Researcher: The target is the anaerobic benzoate catabolism transcriptional regulator from Clostridia, possibly just one domain of it: MEYFEILGIIVCEMRKEKKMSRKTLAMETGYSSTQIGRLERGKIKNPAYKMIAEIENVLDINMRSEIENFANKSDDKIAGIYKN

The starting design is a minibinder: MKLEDIPKKIFNATTDALFAFLEEQERKAKKRGDKEGAEEAERRMNALQKIYVEYMQLMIERKARKKAQ

Modeller: All structures and changes in binding here are computed predictions, not measurements.

Researcher: Would swapping the binder's Asn46 to His, in helix 2, weaken binding?

Modeller: Yes, it is predicted to bind less well. Asn hydrogen-bonds to the backbone of target Tyr49, whereas His only brushes the target's own Asn46. Losing that bond probably explains the drop. The starting design remains the baseline.

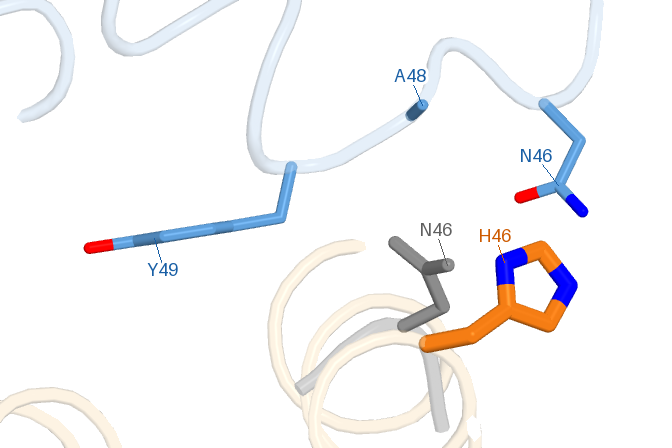
Binder Asn46 to His near target Asn46, Ala48 and Tyr49, with the old side chain gray, the new one orange and target residues blue. These views use one predicted model apiece and draw its polar contacts as dashes; a bond that most other predictions lack is treated as absent in the text.

Researcher: Is Met45 to Ala, next door, an improvement?

Modeller: No, it's a predicted step backward. Both residues touch target Tyr49, but Ala's lone methyl presumably covers less of the ring. Met stays.

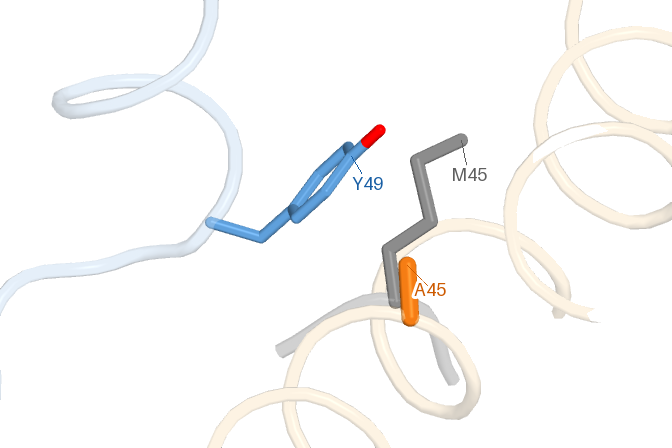
Met45 to Ala beside target Tyr49.

Researcher: How does Phe19 to Met, in helix 1, affect recognition?

Modeller: Predicted recognition is essentially the same. Met rests against target Tyr49 as Phe does, suggesting that a flexible nonpolar chain can stand in for the ring. The baseline keeps Phe.

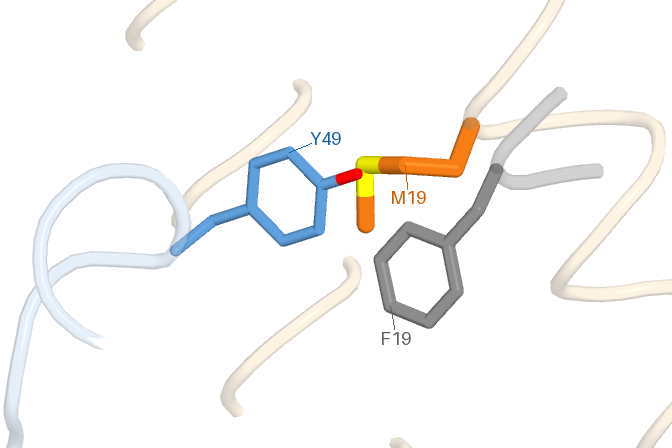
Phe19 to Met beside target Tyr49.

Researcher: Do Lys30 to Val, Met56 to Leu and Lys63 to Gln together loosen the hold?

Modeller: Yes, the modelled hold is reduced, so none is kept. Val30 removes a positive charge near target Lys50, and Leu56 retains contact with target Tyr3 and Ile67. But Gln63 merely touches target Asn72, where Lys makes a hydrogen bond, and binder Tyr52 loses contact with target Tyr3. Those losses may outweigh any relief from repulsion, though no single swap can be blamed.

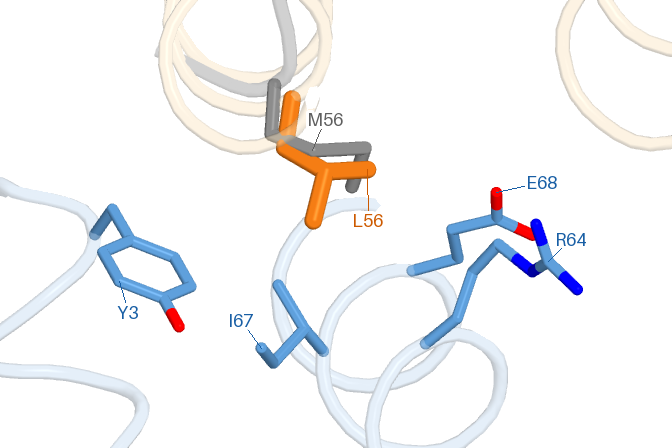
Met56 to Leu among target Tyr3, Arg64, Ile67 and Glu68.

Researcher: Would Asn12 to Ser, in helix 1, bind less well?

Modeller: No, it is expected to bind about as well. Asn contacts target Arg64, including through a backbone hydrogen bond, while Ser bonds to target Glu68 instead. Binder Lys8 and Tyr52 also reach Glu68, but binder Met56 and Lys63 lose contacts. The exchanges seem to cancel, and Asn stays.

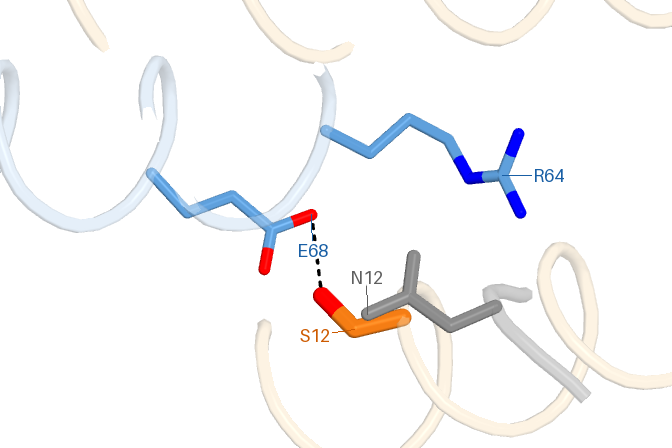
Asn12 to Ser near target Arg64 and Glu68.

Researcher: Does Gln49 to Phe, in helix 2, improve on the baseline?

Modeller: Yes, it's a predicted improvement and becomes the baseline. Gln lies against target Tyr49, while Phe also reaches target Ala48 and Ile52. An aromatic ring probably suits this nonpolar patch better than an amide does, even though binder Tyr52 loses contact with target Tyr3.

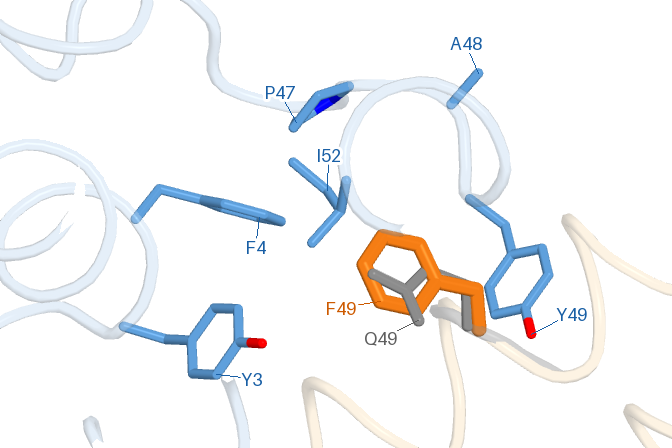
Gln49 to Phe among target Tyr3, Phe4, Ala48, Tyr49 and Ile52.

Researcher: What does Met45 to Trp do to recognition?

Modeller: Predicted recognition suffers badly. Met fits against target Tyr49, but with Trp the binder has no reliable placement. The rigid double ring may be too bulky here, so Met stays.

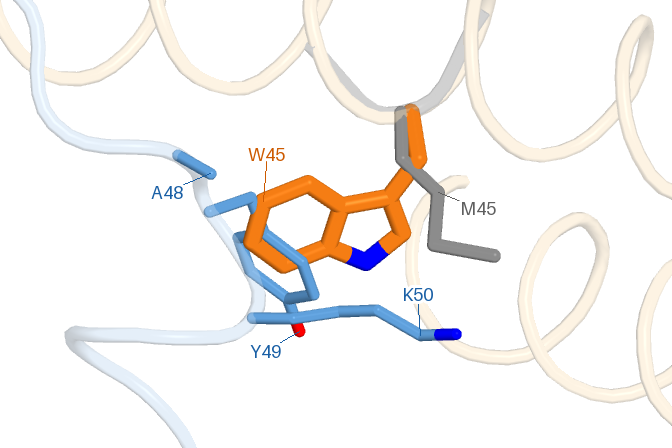
Met45 to Trp, overlaid on the earlier design's pose, near target Ala48, Tyr49 and Lys50.

Researcher: Does Met45 to Tyr reduce the hold?

Modeller: Yes, the predicted hold is much weaker. Again no trustworthy arrangement emerges to compare with Met's contact on target Tyr49. Large rings seem a poor fit here, and the baseline stands.

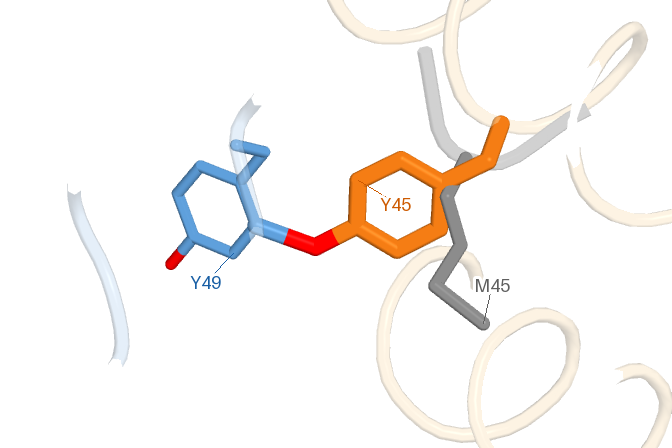
Met45 to Tyr beside target Tyr49.

Researcher: Would Gln57 to His, further along helix 2, weaken binding?

Modeller: Yes, by a large margin in the prediction. Gln hydrogen-bonds to the backbone of target Met1 and Tyr3 and leans on target Glu2. With His the binder's position is uncertain, perhaps because a shorter, stiffer side chain cannot reproduce those bonds. Gln stays.

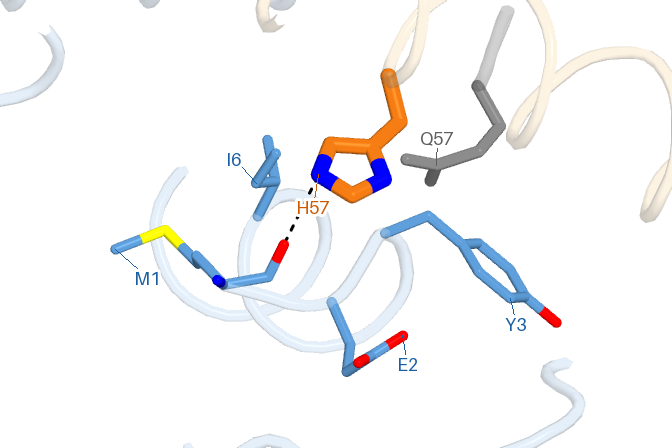
Gln57 to His near target Met1, Glu2, Tyr3 and Ile6.

Researcher: Is combining Asp16 to Glu, Met56 to Trp and Lys67 to Asn an improvement?

Modeller: No, it's a large predicted step backward, and all are dropped. The binder shifts, and Glu16 lacks Asp's salt bridge to target Arg64. Trp56 keeps target Ile67 and gains Glu68, but loses Tyr3 and Arg64. Asn67 gives up Lys's faint contacts, and binder Asn12 and Val53 lose packing too. Trp's bulk could drive the shift, but the swaps cannot be separated.

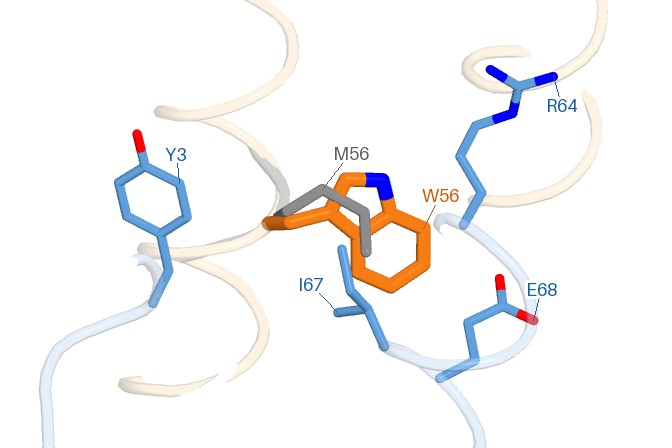
Met56 to Trp among target Tyr3, Arg64, Ile67 and Glu68.

Researcher: How does Asn12 to Phe affect recognition?

Modeller: Predicted recognition improves, making this the baseline. Phe lies against target Arg64 as Asn does, and binder Lys8 gains a salt bridge to target Glu68. That bridge may help, as may the ring's broad face against arginine's long, positively charged side chain.

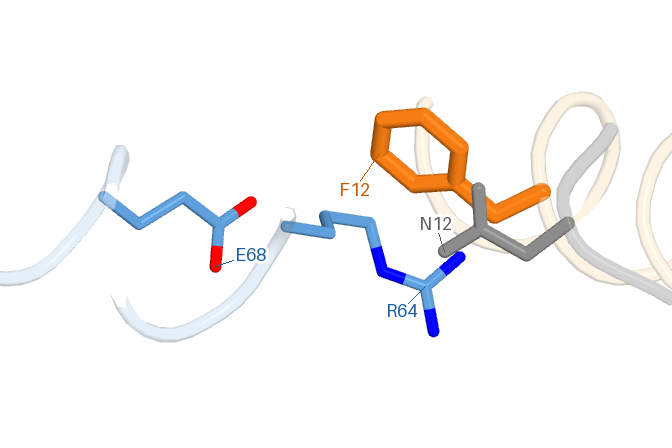
Asn12 to Phe near target Arg64 and Glu68.

Researcher: Does Met45 to Asn loosen the hold?

Modeller: Yes, the computed hold is far weaker. Met contacts both Tyr49 and Lys50 of the target in this baseline, while Asn reaches only Tyr49. A short polar amide is probably a poor substitute for a nonpolar chain here. Met stays.

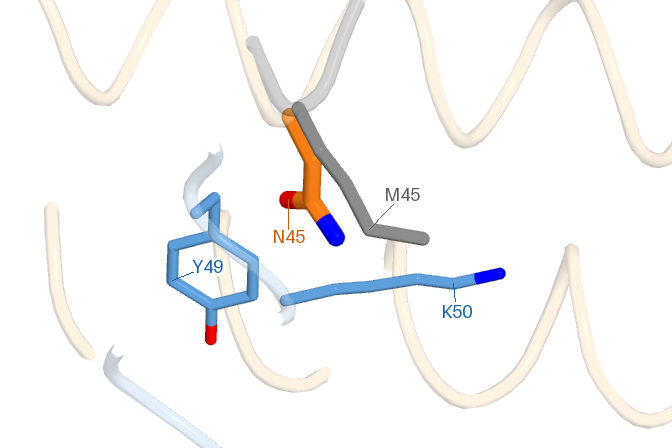
Met45 to Asn beside target Tyr49 and Lys50.

Researcher: Would a design with Lys30 to Leu, Glu36 to Lys and Met59 to Gln bind less well?

Modeller: No, predicted binding is about the same. Leu30 removes the like charge near target Lys50, and binder Glu26 gains packing against that lysine. Positions 36 and 59 make no lasting target contact before or after. The relief brings no net gain in this combination, so the baseline is unchanged.

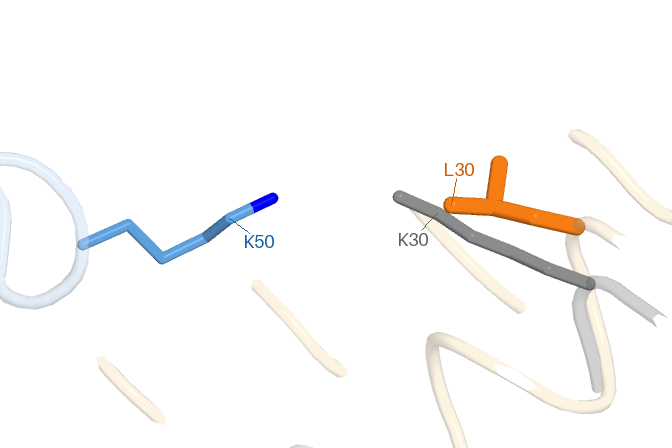
Lys30 to Leu near target Lys50.

Researcher: Is Lys67 to Val, near the end of helix 2, an improvement?

Modeller: No, it's on par in the prediction. Lys only grazes target Ser74, Asp75 and Ile78, and Val grazes Asp75, so there is probably little to lose. Lys stays.

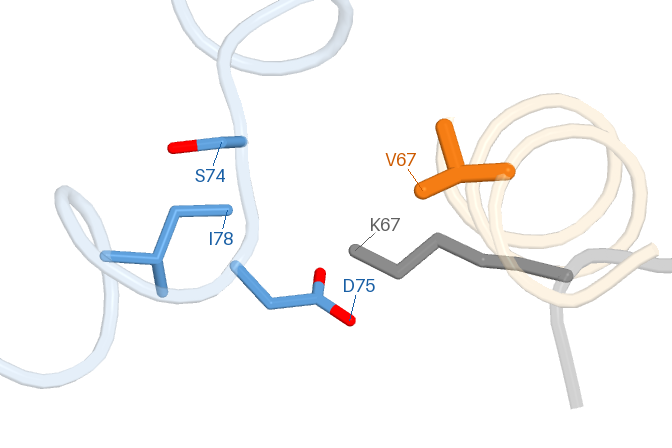
Lys67 to Val near target Ser74, Asp75 and Ile78.

Researcher: What happens to recognition with Phe12 to Gln, Asn46 to Leu and Lys63 to Tyr?

Modeller: It is predicted to suffer greatly, with no dependable placement of the binder. The swaps remove the ring on target Arg64, the amide bonded to target Tyr49's backbone and the amine bonded to target Asn72. Any of these could matter, and none of the swaps is kept.

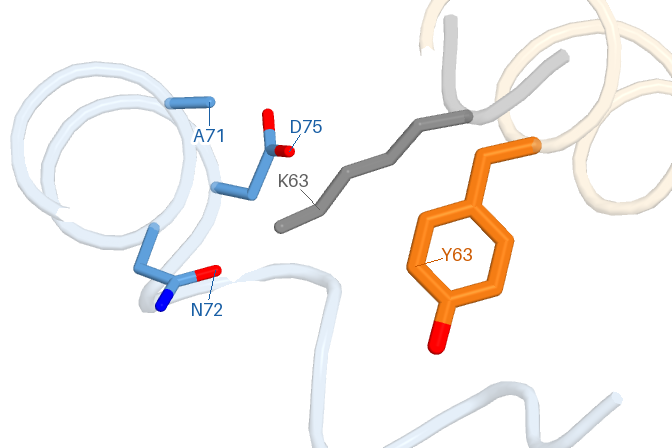
Lys63 to Tyr, overlaid on the earlier design's pose, near target Ala71, Asn72 and Asp75.

Researcher: Do Glu23 to Met, Glu26 to Arg and Gln57 to Leu reduce the hold?

Modeller: Yes, the predicted hold falls sharply, and the binder's position is unresolved. In the baseline, Glu23 hydrogen-bonds to target Tyr49, Glu26 pairs with target Lys50, and Gln57 bonds to target Tyr3's backbone. Met and Leu cannot supply those bonds, and Arg would likely repel Lys50. Each one's share is unknown, and all are dropped.

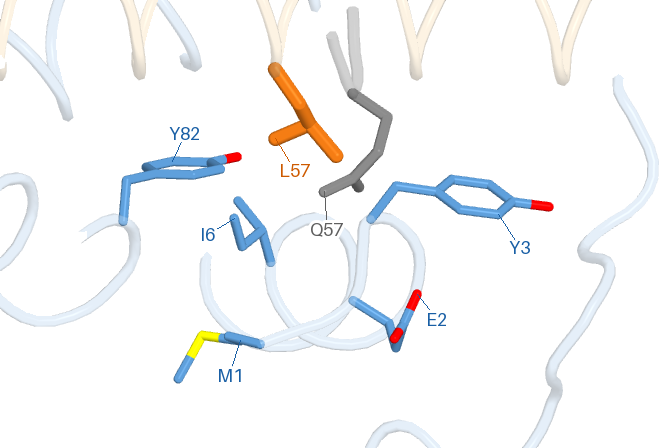
Gln57 to Leu near target Met1, Glu2, Tyr3 and Ile6.

Researcher: Would Glu24 to Arg, Glu26 to Asp and Lys30 to Leu, all in helix 1, weaken binding?

Modeller: No, this design is predicted to bind better and becomes the baseline. Asp26 preserves the salt bridge to target Lys50, while Leu30 removes the nearby positive charge and just skims that lysine. Position 24 has no steady target contact either way. A better charge match is plausible, but Leu30 also appears in the earlier combination that is on par, so no single swap earns the credit.

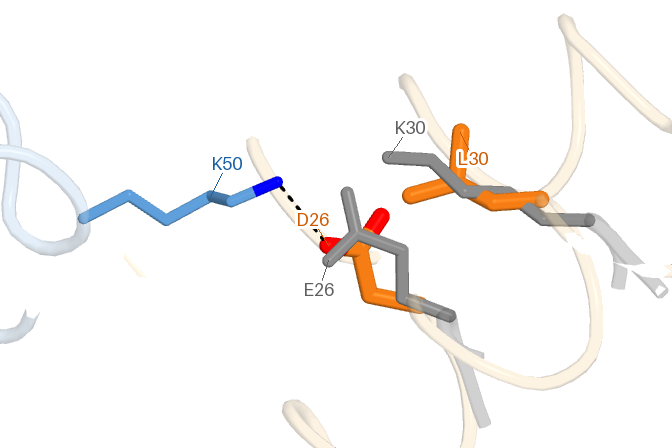
Glu26 to Asp and Lys30 to Leu near target Lys50.

Researcher: On this baseline, is Met45 to Tyr an improvement?

Modeller: No, it's a large predicted step backward. Tyr touches target Tyr49 but loses Met's contact with target Lys50. Binder Phe19 also loses target Tyr49, and binder Phe49 loses target Ala48, suggesting that the ring disrupts neighbouring packing. Met stays.

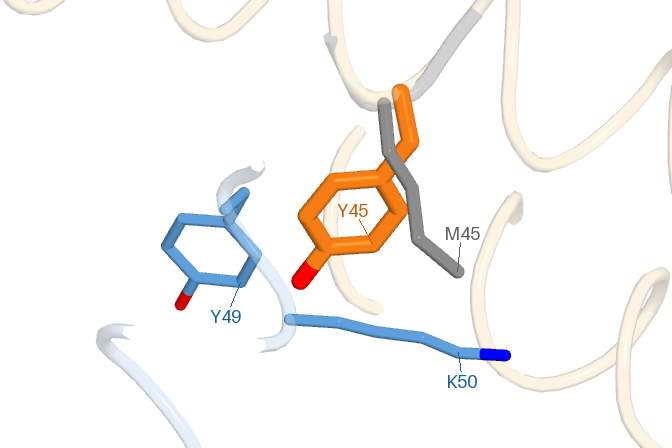
Met45 to Tyr beside target Tyr49 and Lys50.

Researcher: How does Met45 to Leu affect recognition?

Modeller: Predicted recognition is essentially unchanged. Leu keeps the contact with target Tyr49 but not Lys50, so a medium-sized nonpolar chain seems to matter more than reaching the lysine. The baseline keeps Met.

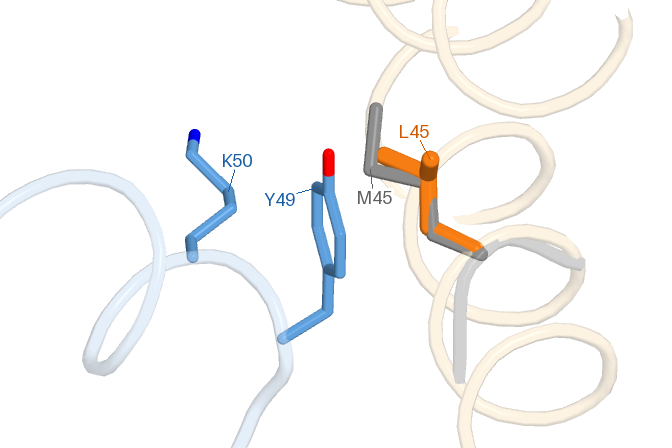
Met45 to Leu beside target Tyr49 and Lys50.

Researcher: Which design is best overall?

Modeller: The one carrying Asn12 to Phe, Glu24 to Arg, Glu26 to Asp, Lys30 to Leu and Gln49 to Phe. It is predicted to bind far better than the starting design, with a confidently modelled interface: MKLEDIPKKIFFATTDALFAFLERQDRKALKRGDKEGAEEAERRMNALFKIYVEYMQLMIERKARKKAQ

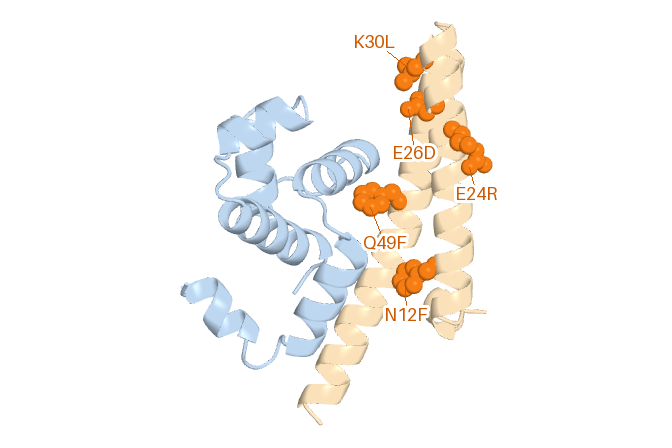
The whole final complex, with the target pale blue, the binder pale orange and side chains that differ from the start as orange spheres.

Researcher: What does this target want from a binder?

Modeller: The predictions favor well-fitted nonpolar side chains alongside specific polar contacts. Around target Tyr49, that means Phe at binder position 49, Met or Leu at 45, and Phe or Met at 19. Binder Phe12 suits target Arg64, while binder Val53, Met56 and Ile60 cover the patch formed by target Tyr3, Phe4, Ile6 and Ile67.

They also favor keeping binder Asn46 and Gln57, whose amides bond to the target's backbone. Charge pairing has less direct support, but the best design sets binder Asp26 and Glu42 against target Lys50, binder Asp16 against target Arg64, and binder Lys8 against target Glu68, with an uncharged residue at binder position 30. It also retains hydrogen bonds from binder Glu23 to target Tyr49 and from binder Lys63 to target Asn72.

The clearest things to avoid are large rings, Ala or Asn at binder position 45, and His at 46 or 57. Trp at 56 and Arg at 26 are suspect too, though each appears only alongside other swaps.